Engineer: The target is a stress-response A/B barrel domain-containing protein, and the site is a mostly helical surface bordered by strands and loops. The binder is an antibody Fv, numbered sequentially along each chain.

Target: MVEHVVLFKWKDDASAEAIEEVGRSIIALKDKVPGIIDLAYGEDFTKTRSQGFTHTLVVRMANKETVAFYDSHPEHVKVVTQIRLILDKILAMDIETPRHLPN

Starting design: VH: QVQLVQSGAEVKKPGASVKVSCKASGYTFTKNIIHWVRQAPGQGLEWMGYIFPEDGVTKYAQNFQDRVTMTRDTSISTAYMELSRLRSDDTAVYYCARTNGKDGSPALDYWGQGTTVTVSS VL: DIVMSQSPSSLSASVGDRVTITCKSSQSDPLYLYYNGKLAWYQQKPGKSPKLLIYWESSRESGVPDRFSGSGSGTDFTLTISSLQPEDFATYYCQQHFLGPTFGQGTKLEIK

A model of the two together, with the target as the first chain:
Amino acid sequence: MVEHVVLFKWKDDASAEAIEEVGRSIIALKDKVPGIIDLAYGEDFTKTRSQGFTHTLVVRMANKETVAFYDSHPEHVKVVTQIRLILDKILAMDIETPRHLPN
Amino acid sequence: QVQLVQSGAEVKKPGASVKVSCKASGYTFTKNIIHWVRQAPGQGLEWMGYIFPEDGVTKYAQNFQDRVTMTRDTSISTAYMELSRLRSDDTAVYYCARTNGKDGSPALDYWGQGTTVTVSS
Amino acid sequence: DIVMSQSPSSLSASVGDRVTITCKSSQSDPLYLYYNGKLAWYQQKPGKSPKLLIYWESSRESGVPDRFSGSGSGTDFTLTISSLQPEDFATYYCQQHFLGPTFGQGTKLEIK
Repeated sequence: MVEHVVLFKWKDDASAEAIEEVGRSIIALKDKVPGIIDLAYGEDFTKTRSQGFTHTLVVRMANKETVAFYDSHPEHVKVVTQIRLILDKILAMDIETPRHLPN
Repeated sequence: QVQLVQSGAEVKKPGASVKVSCKASGYTFTKNIIHWVRQAPGQGLEWMGYIFPEDGVTKYAQNFQDRVTMTRDTSISTAYMELSRLRSDDTAVYYCARTNGKDGSPALDYWGQGTTVTVSS
Repeated sequence: DIVMSQSPSSLSASVGDRVTITCKSSQSDPLYLYYNGKLAWYQQKPGKSPKLLIYWESSRESGVPDRFSGSGSGTDFTLTISSLQPEDFATYYCQQHFLGPTFGQGTKLEIK
């Protein structure tokens, strides 16, 4: 199991409408990219420990091979292009949930 | 062992089309993206596009978008690249290569042997 | 959009030498820096297909000798051969994956 975690800070001059549009595009990836088990995206509500990041994306995928597929998928690439237009900072990590497979 | 075996060399005239095949073996064909990369004589590597064999979805490099078509036949584990309206500067070796997927990497771990396409009058 | 510039374009060295090839991105925007970690290095011998050496900037592909290593910082990446062997005569390419693969122009390594 892989958790793909991304933190965003949008440009100061990005409009609320542009930020919301990008958010809708990110959320829609769940239905457009095969292999996404679950997807969550939202604004940080505590705001004091975020180091300037304002929004978070978490994507759950089956394995590391699915991450490569997701990353290269044309629908994901379209959303990355939209993100790039308004993005100030990004931080991303991929973690593998430890699994024991008794056999 | 993973193999990508390409169709043989082609000689074409300007204005014609060429279709190169890439037959995969040694893995589940629908699991990995197939890229097409060309190399003109004495030149570097130029990415042309990719196809995802599971659903047939493609992405093309902008300078090929009007002339290239990438397809696949999953029943025979084969990808195809067709380039139309050929010009003399399309003379190159054409490679297929697959996405690694290892550790989430999109790097190209296995390459076909290459197909020489010569465009001359 | 993004240009990967390799240096040097060609290099002559002796067996046993330590060789360093560099690859530099033309862009430094935040999203590009995220994707720079997806950098790969390839070896291509005359008349042969490219061979993957390094993926994820520094991970060695299976069967690649220990003398090959990759590293990077920001927009600057290096491929190092710690002790050059006669079979390392080849052209080397870096590749990034931001919005699709982009290759560097290549570095030709000649053995004296």

Analyst: All structures and binding effects here are computed estimates that experiments would have to confirm. Binder residues are marked heavy or light, and the rest belong to the target. The starting design is the first running best.

Engineer: Take heavy T to E at position 58 and K to Y at position 59, in CDR-H2. Both old residues graze P74, and the lysine also V77. Is this design a poorer binder than the running best?

Analyst: Yes, a far poorer one by prediction. It has no reliable pose, and neither replacement can be blamed alone.

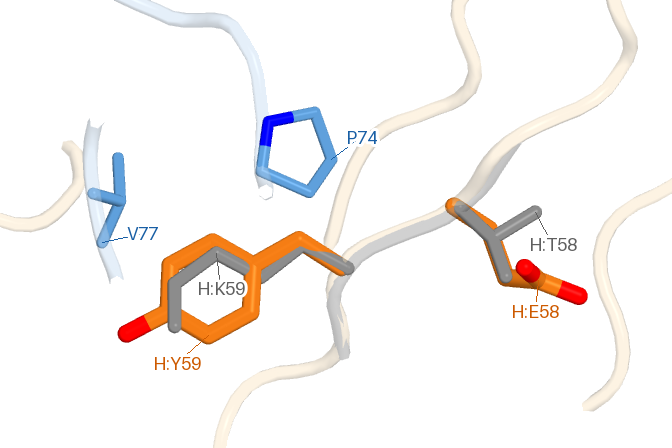
Heavy T58 to E and K59 to Y near P74 and V77, with old side chains gray, new ones orange and target residues blue. Dashes in these pictures mark polar contacts in a single prediction; the discussion ignores those that don't recur across predictions.

Engineer: Heavy Y50 in CDR-H2 hydrogen-bonds to the S72 backbone and rests against P74. True or false: Y to I at position 50 would outperform the running best.

Analyst: False, it is expected to underperform badly. The placement is uncertain, but isoleucine lacks the hydroxyl and ring that probably anchor this spot.

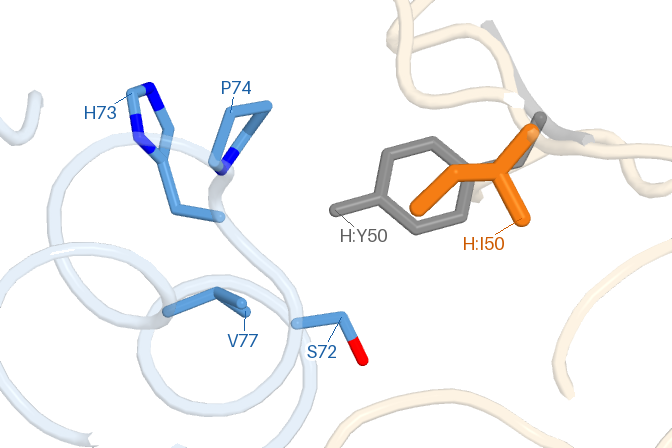
Heavy Y50 to I beside S72, H73 and P74.

Engineer: Heavy F52 in CDR-H2 lies against F69, and heavy S105 in CDR-H3 brushes A68. Does F to H at position 52, with S to N at position 105, improve binding?

Analyst: No, predicted binding is much worse, with no dependable pose. A more polar ring may suit F69 poorly, though the asparagine could also be responsible.

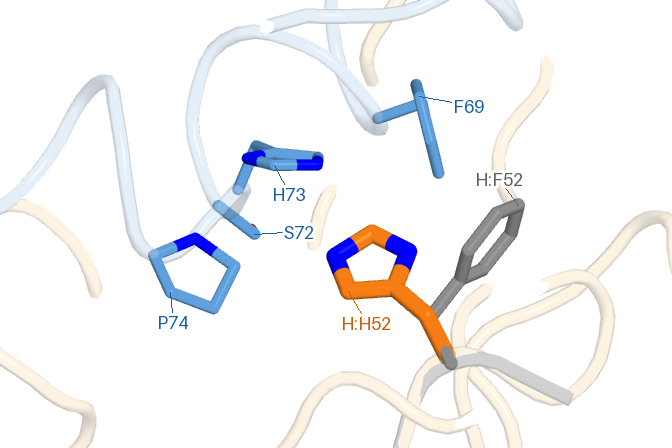
Heavy F52 to H near F69, S72, H73 and P74.

Engineer: Light L99 in CDR-L3 contacts V80. Tell me whether L to Y at position 99 tends to improve or spoil binding.

Analyst: It tends to spoil it in the predictions. The new contacts are unresolved, but tyrosine may be too bulky beside this helix.

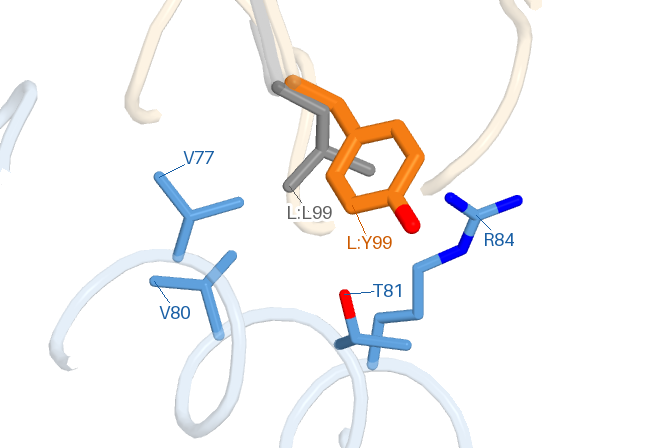
Light L99 to Y near V77, V80 and T81.

Engineer: Heavy G101 in CDR-H3 just reaches K64, E65 and A68. Would G to E at position 101 strengthen the grip?

Analyst: No, the modelled grip weakens sharply, and no clear pose emerges. Repulsion between the new carboxylate and E65 is a plausible cause.

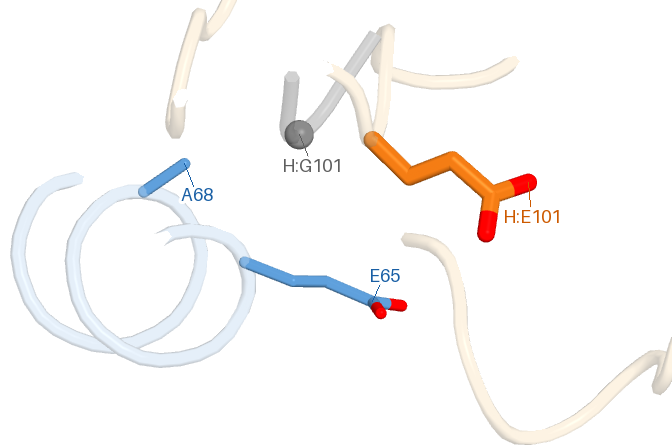
Heavy G101 to E beside E65 and A68.

Engineer: Next is heavy F to W at position 52, against F69, with G to I at position 104. That CDR-H3 glycine makes a backbone-to-backbone hydrogen bond with K64. Is this a poorer binder?

Analyst: Yes, it is computed to be far poorer, without a settled pose. Isoleucine could disturb the close backbone approach, or tryptophan could crowd F69.

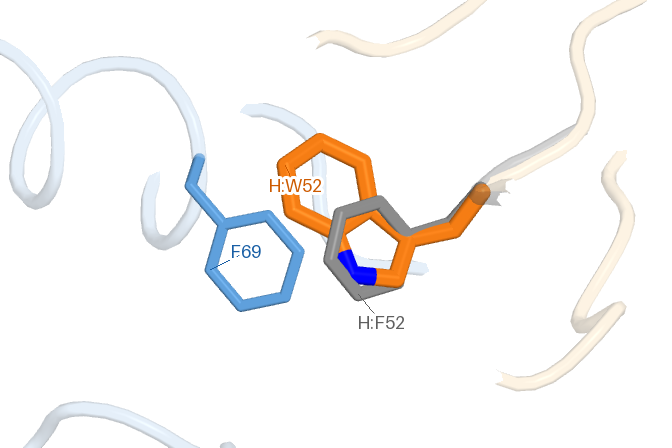
Heavy F52 to W beside F69.

Engineer: True or false: heavy S to D at position 105, where serine skims A68, would outperform the running best.

Analyst: False, it is predicted to fall far behind and cannot be placed reliably. So faint an original contact does not explain so large a loss.

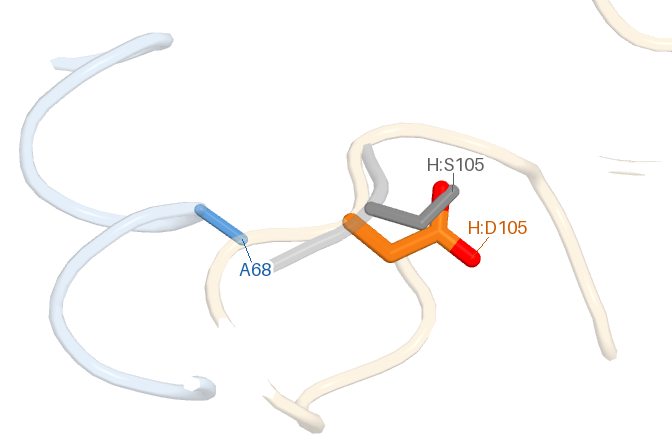
Heavy S105 to D beside A68.

Engineer: Light D29 in CDR-L1 forms a salt bridge with R84. Does D to Q at position 29 improve binding?

Analyst: No, it makes computed binding much worse and leaves the pose uncertain. Glutamine can hydrogen-bond but is neutral, so the lost charge pairing probably matters.

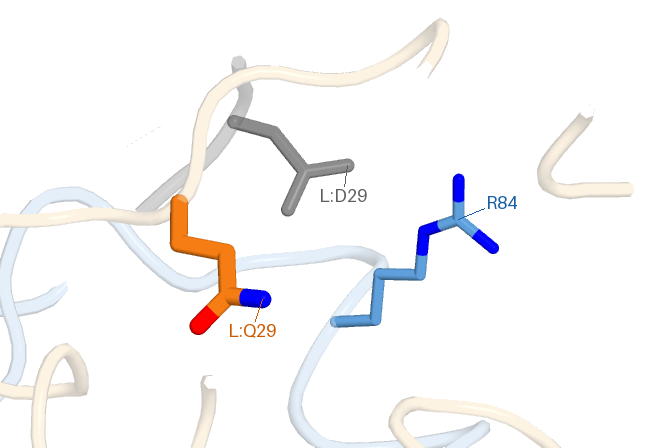
Light D29 to Q beside R84.

Engineer: Does heavy G to D at position 104, where the backbone bonds to K64, tend to improve or spoil binding?

Analyst: It is expected to spoil it severely, with no trustworthy pose. Although a lysine is nearby, glycine's small size and backbone freedom may count for more than an opposite charge.

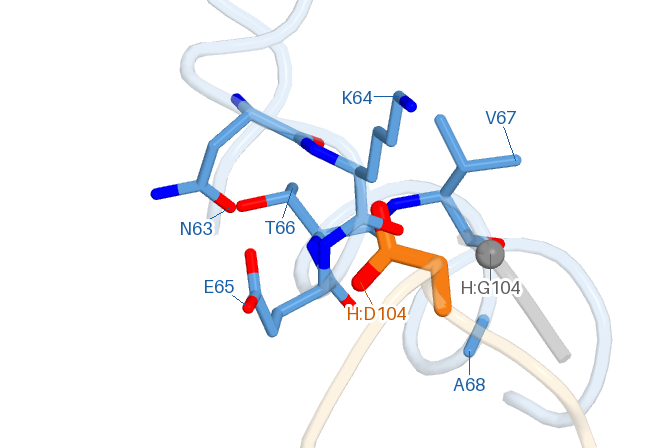
Heavy G104 to D near K64, E65 and A68.

Engineer: Heavy I33 in CDR-H1 grazes S72, while light P30, F98 and L99 meet D88, R84 and V80 respectively. Would heavy I to L at position 33 strengthen the grip, together with light P to R at position 30, F to H at position 98 and L to Q at position 99?

Analyst: No, the predicted grip is far weaker, and the new contacts are unknown. Making several nonpolar contact residues polar may be costly, but their effects cannot be separated.

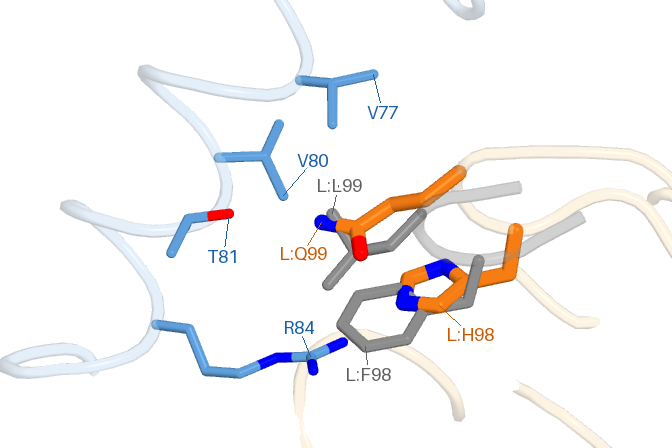
Light L99 to Q and F98 to H near V80 and R84.

Engineer: Now pair heavy G to L at position 104, the K64 backbone partner, with light L to I at position 31. The old CDR-L1 leucine sits against V80, R84 and L87. Is this design a poorer binder?

Analyst: Yes, far poorer as modelled, with no convincing pose. I suspect the loss of glycine, since aspartate there is harmful by itself.

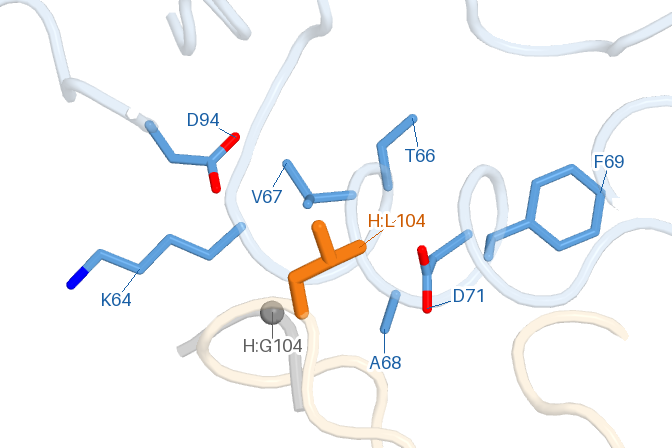
Heavy G104 to L near K64, V67 and A68.

Engineer: Consider heavy F to R at position 52 and G to A at positions 101 and 104, plus light L to Y at position 31. The old heavy residues face the helix from K64 to F69, and the leucine meets V80, R84 and L87. True or false: this would outperform the running best.

Analyst: False, it is predicted to do far worse, and its placement is unclear. Heavy G104 is lost again, though any of the replacements could contribute.

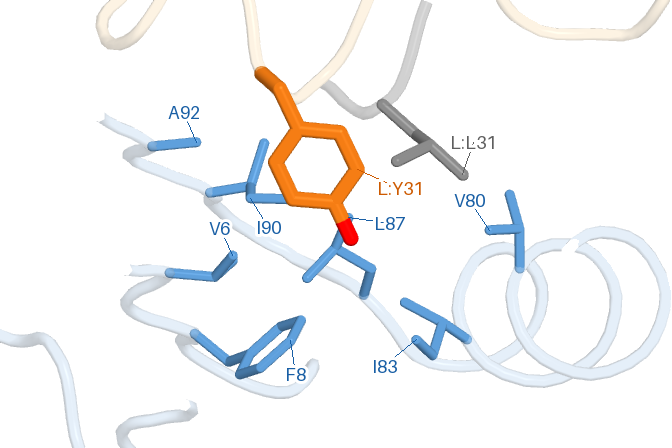
Light L31 to Y near V80, I83, L87 and I90.

Engineer: Does binding improve with heavy G to F at position 101, loosely touching K64, E65 and A68, and light D to Y at position 29, the partner of R84?

Analyst: No, computed binding is much worse, without a firm pose. Removing the salt bridge could be enough, so this says little about the phenylalanine.

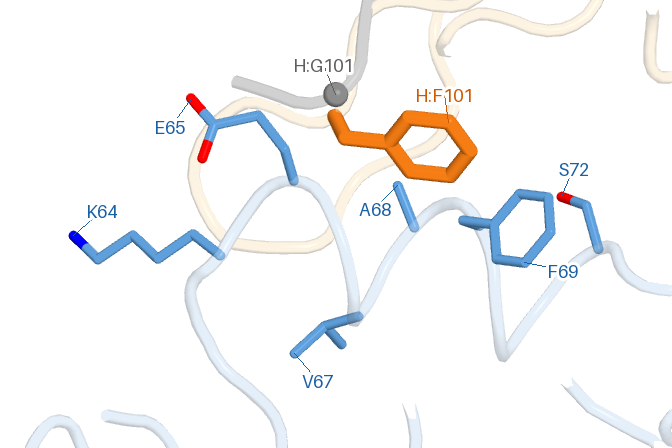
Heavy G101 to F near E65, A68 and F69.

Engineer: Take heavy E to V at position 54 and V to A at position 57, in CDR-H2, with light L to I at position 31 and E to I at position 57, the latter in CDR-L2. Neither glutamate contacts the target consistently. The old valine meets P74, and the leucine V80, R84 and L87. Would these strengthen the grip?

Analyst: Yes, predicted binding strengthens, and this becomes the running best. Heavy A57 fits against H73 and P74, heavy V54 grazes P34, and light I31 adds I83 to the leucine's contacts. Light I57 makes no lasting contact. Elsewhere, heavy Y50 settles against S72, heavy D55 against P34 and light Y35 against D71.

A closer fit may explain the gain, though no replacement earns individual credit. Light I31 is evidently tolerated here, which points to heavy L104 as the problem in their earlier pairing.

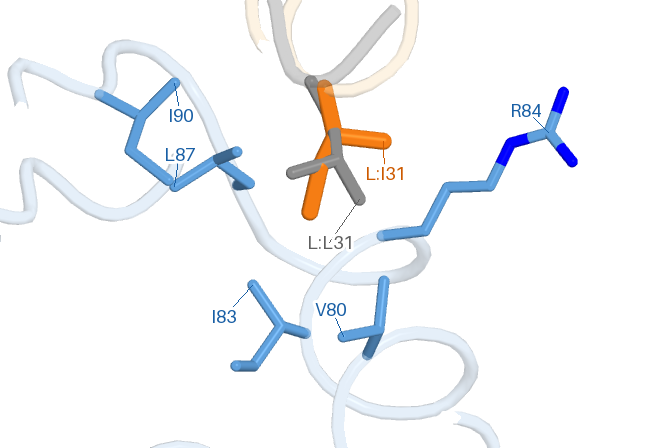
Light L31 to I among V80, I83, R84 and L87.

Engineer: In that design, heavy G101 brushes K64, E65, A68 and F69, while light Y32 in CDR-L1 has no stable target contact. Tell me whether G to L at position 101, with Y to I at position 32, tends to improve or spoil binding.

Analyst: It tends to improve modelled binding, so both join the running best. Heavy L101 presses against E65 and A68, and light I32 against R84, while heavy D55 loses P34. Either replacement could drive the gain. Leucine's fit suggests that glutamate's earlier trouble is charge more than size, although the surrounding design differs.

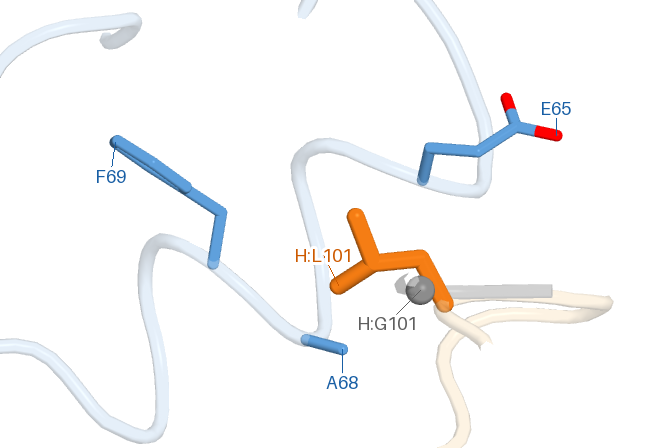
Heavy G101 to L beside E65, A68 and F69.

Engineer: Light L99 now lies against V77 and V80. Is the design with L to P at position 99 a poorer binder than the running best?

Analyst: No, it is a better predicted binder, and the proline is kept. It only grazes V77. Light D29 gains packing against R84, while light F98 loses it and heavy Y50 loses its packing against S72. These contacts do not readily explain the gain; proline may hold CDR-L3 in a favorable shape.

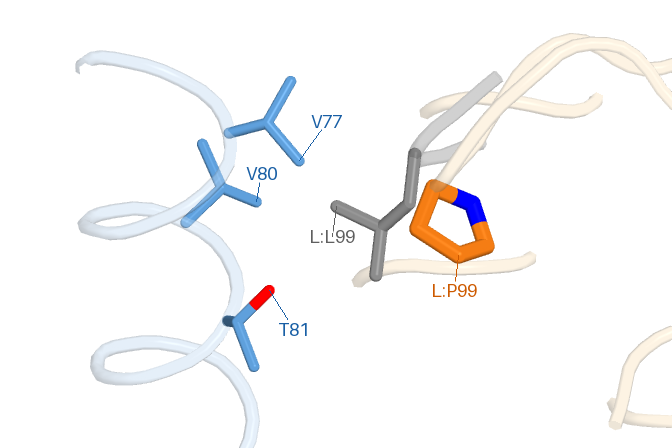
Light L99 to P near V77, V80 and T81.

Engineer: Which design is best overall?

Analyst: That one, which is predicted to bind far better than the start, with a confidently modelled interface. It carries heavy V54, A57 and L101, and light I31, I32, I57 and P99.

Final design: VH: QVQLVQSGAEVKKPGASVKVSCKASGYTFTKNIIHWVRQAPGQGLEWMGYIFPVDGATKYAQNFQDRVTMTRDTSISTAYMELSRLRSDDTAVYYCARTNLKDGSPALDYWGQGTTVTVSS VL: DIVMSQSPSSLSASVGDRVTITCKSSQSDPIILYYNGKLAWYQQKPGKSPKLLIYWISSRESGVPDRFSGSGSGTDFTLTISSLQPEDFATYYCQQHFPGPTFGQGTKLEIK

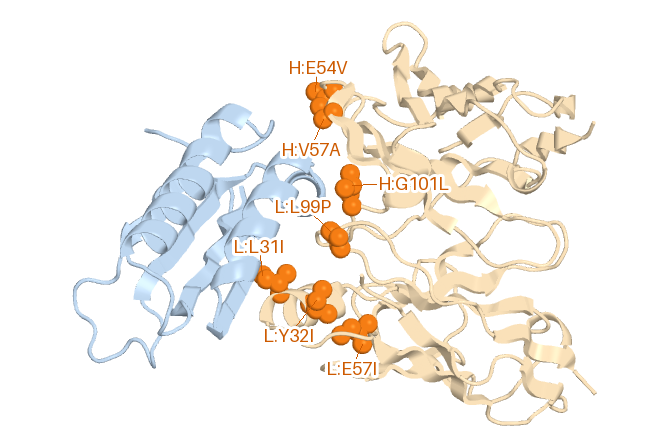
The whole final complex, with the target pale blue, the binder pale orange and side chains that differ from the start as orange spheres.

Engineer: What does this target want from a binder?

Analyst: The predictions favor nonpolar packing supported by matched charges. Heavy D103 pairs with K64, light D29 with R84 and light K38 with D71. The aromatic heavy Y50 and F52 cover the stretch from F69 to P74, with the tyrosine bonding to the S72 backbone. Light I31 supplies an aliphatic side chain for V80, R84 and L87, while light Y34 reaches I90 and A92, and light Y35 bonds to D71.

They also favor proline over leucine or tyrosine at light 99. Small or aliphatic residues at heavy 54, 57 and 101 and light 32 look suitable, though only combinations support them. Keep glycine at heavy 104 and serine at heavy 105, since every design replacing either fares much worse in prediction. Avoid an acid at heavy 101, and avoid giving up the tyrosine at heavy 50 or the negative charge at light 29.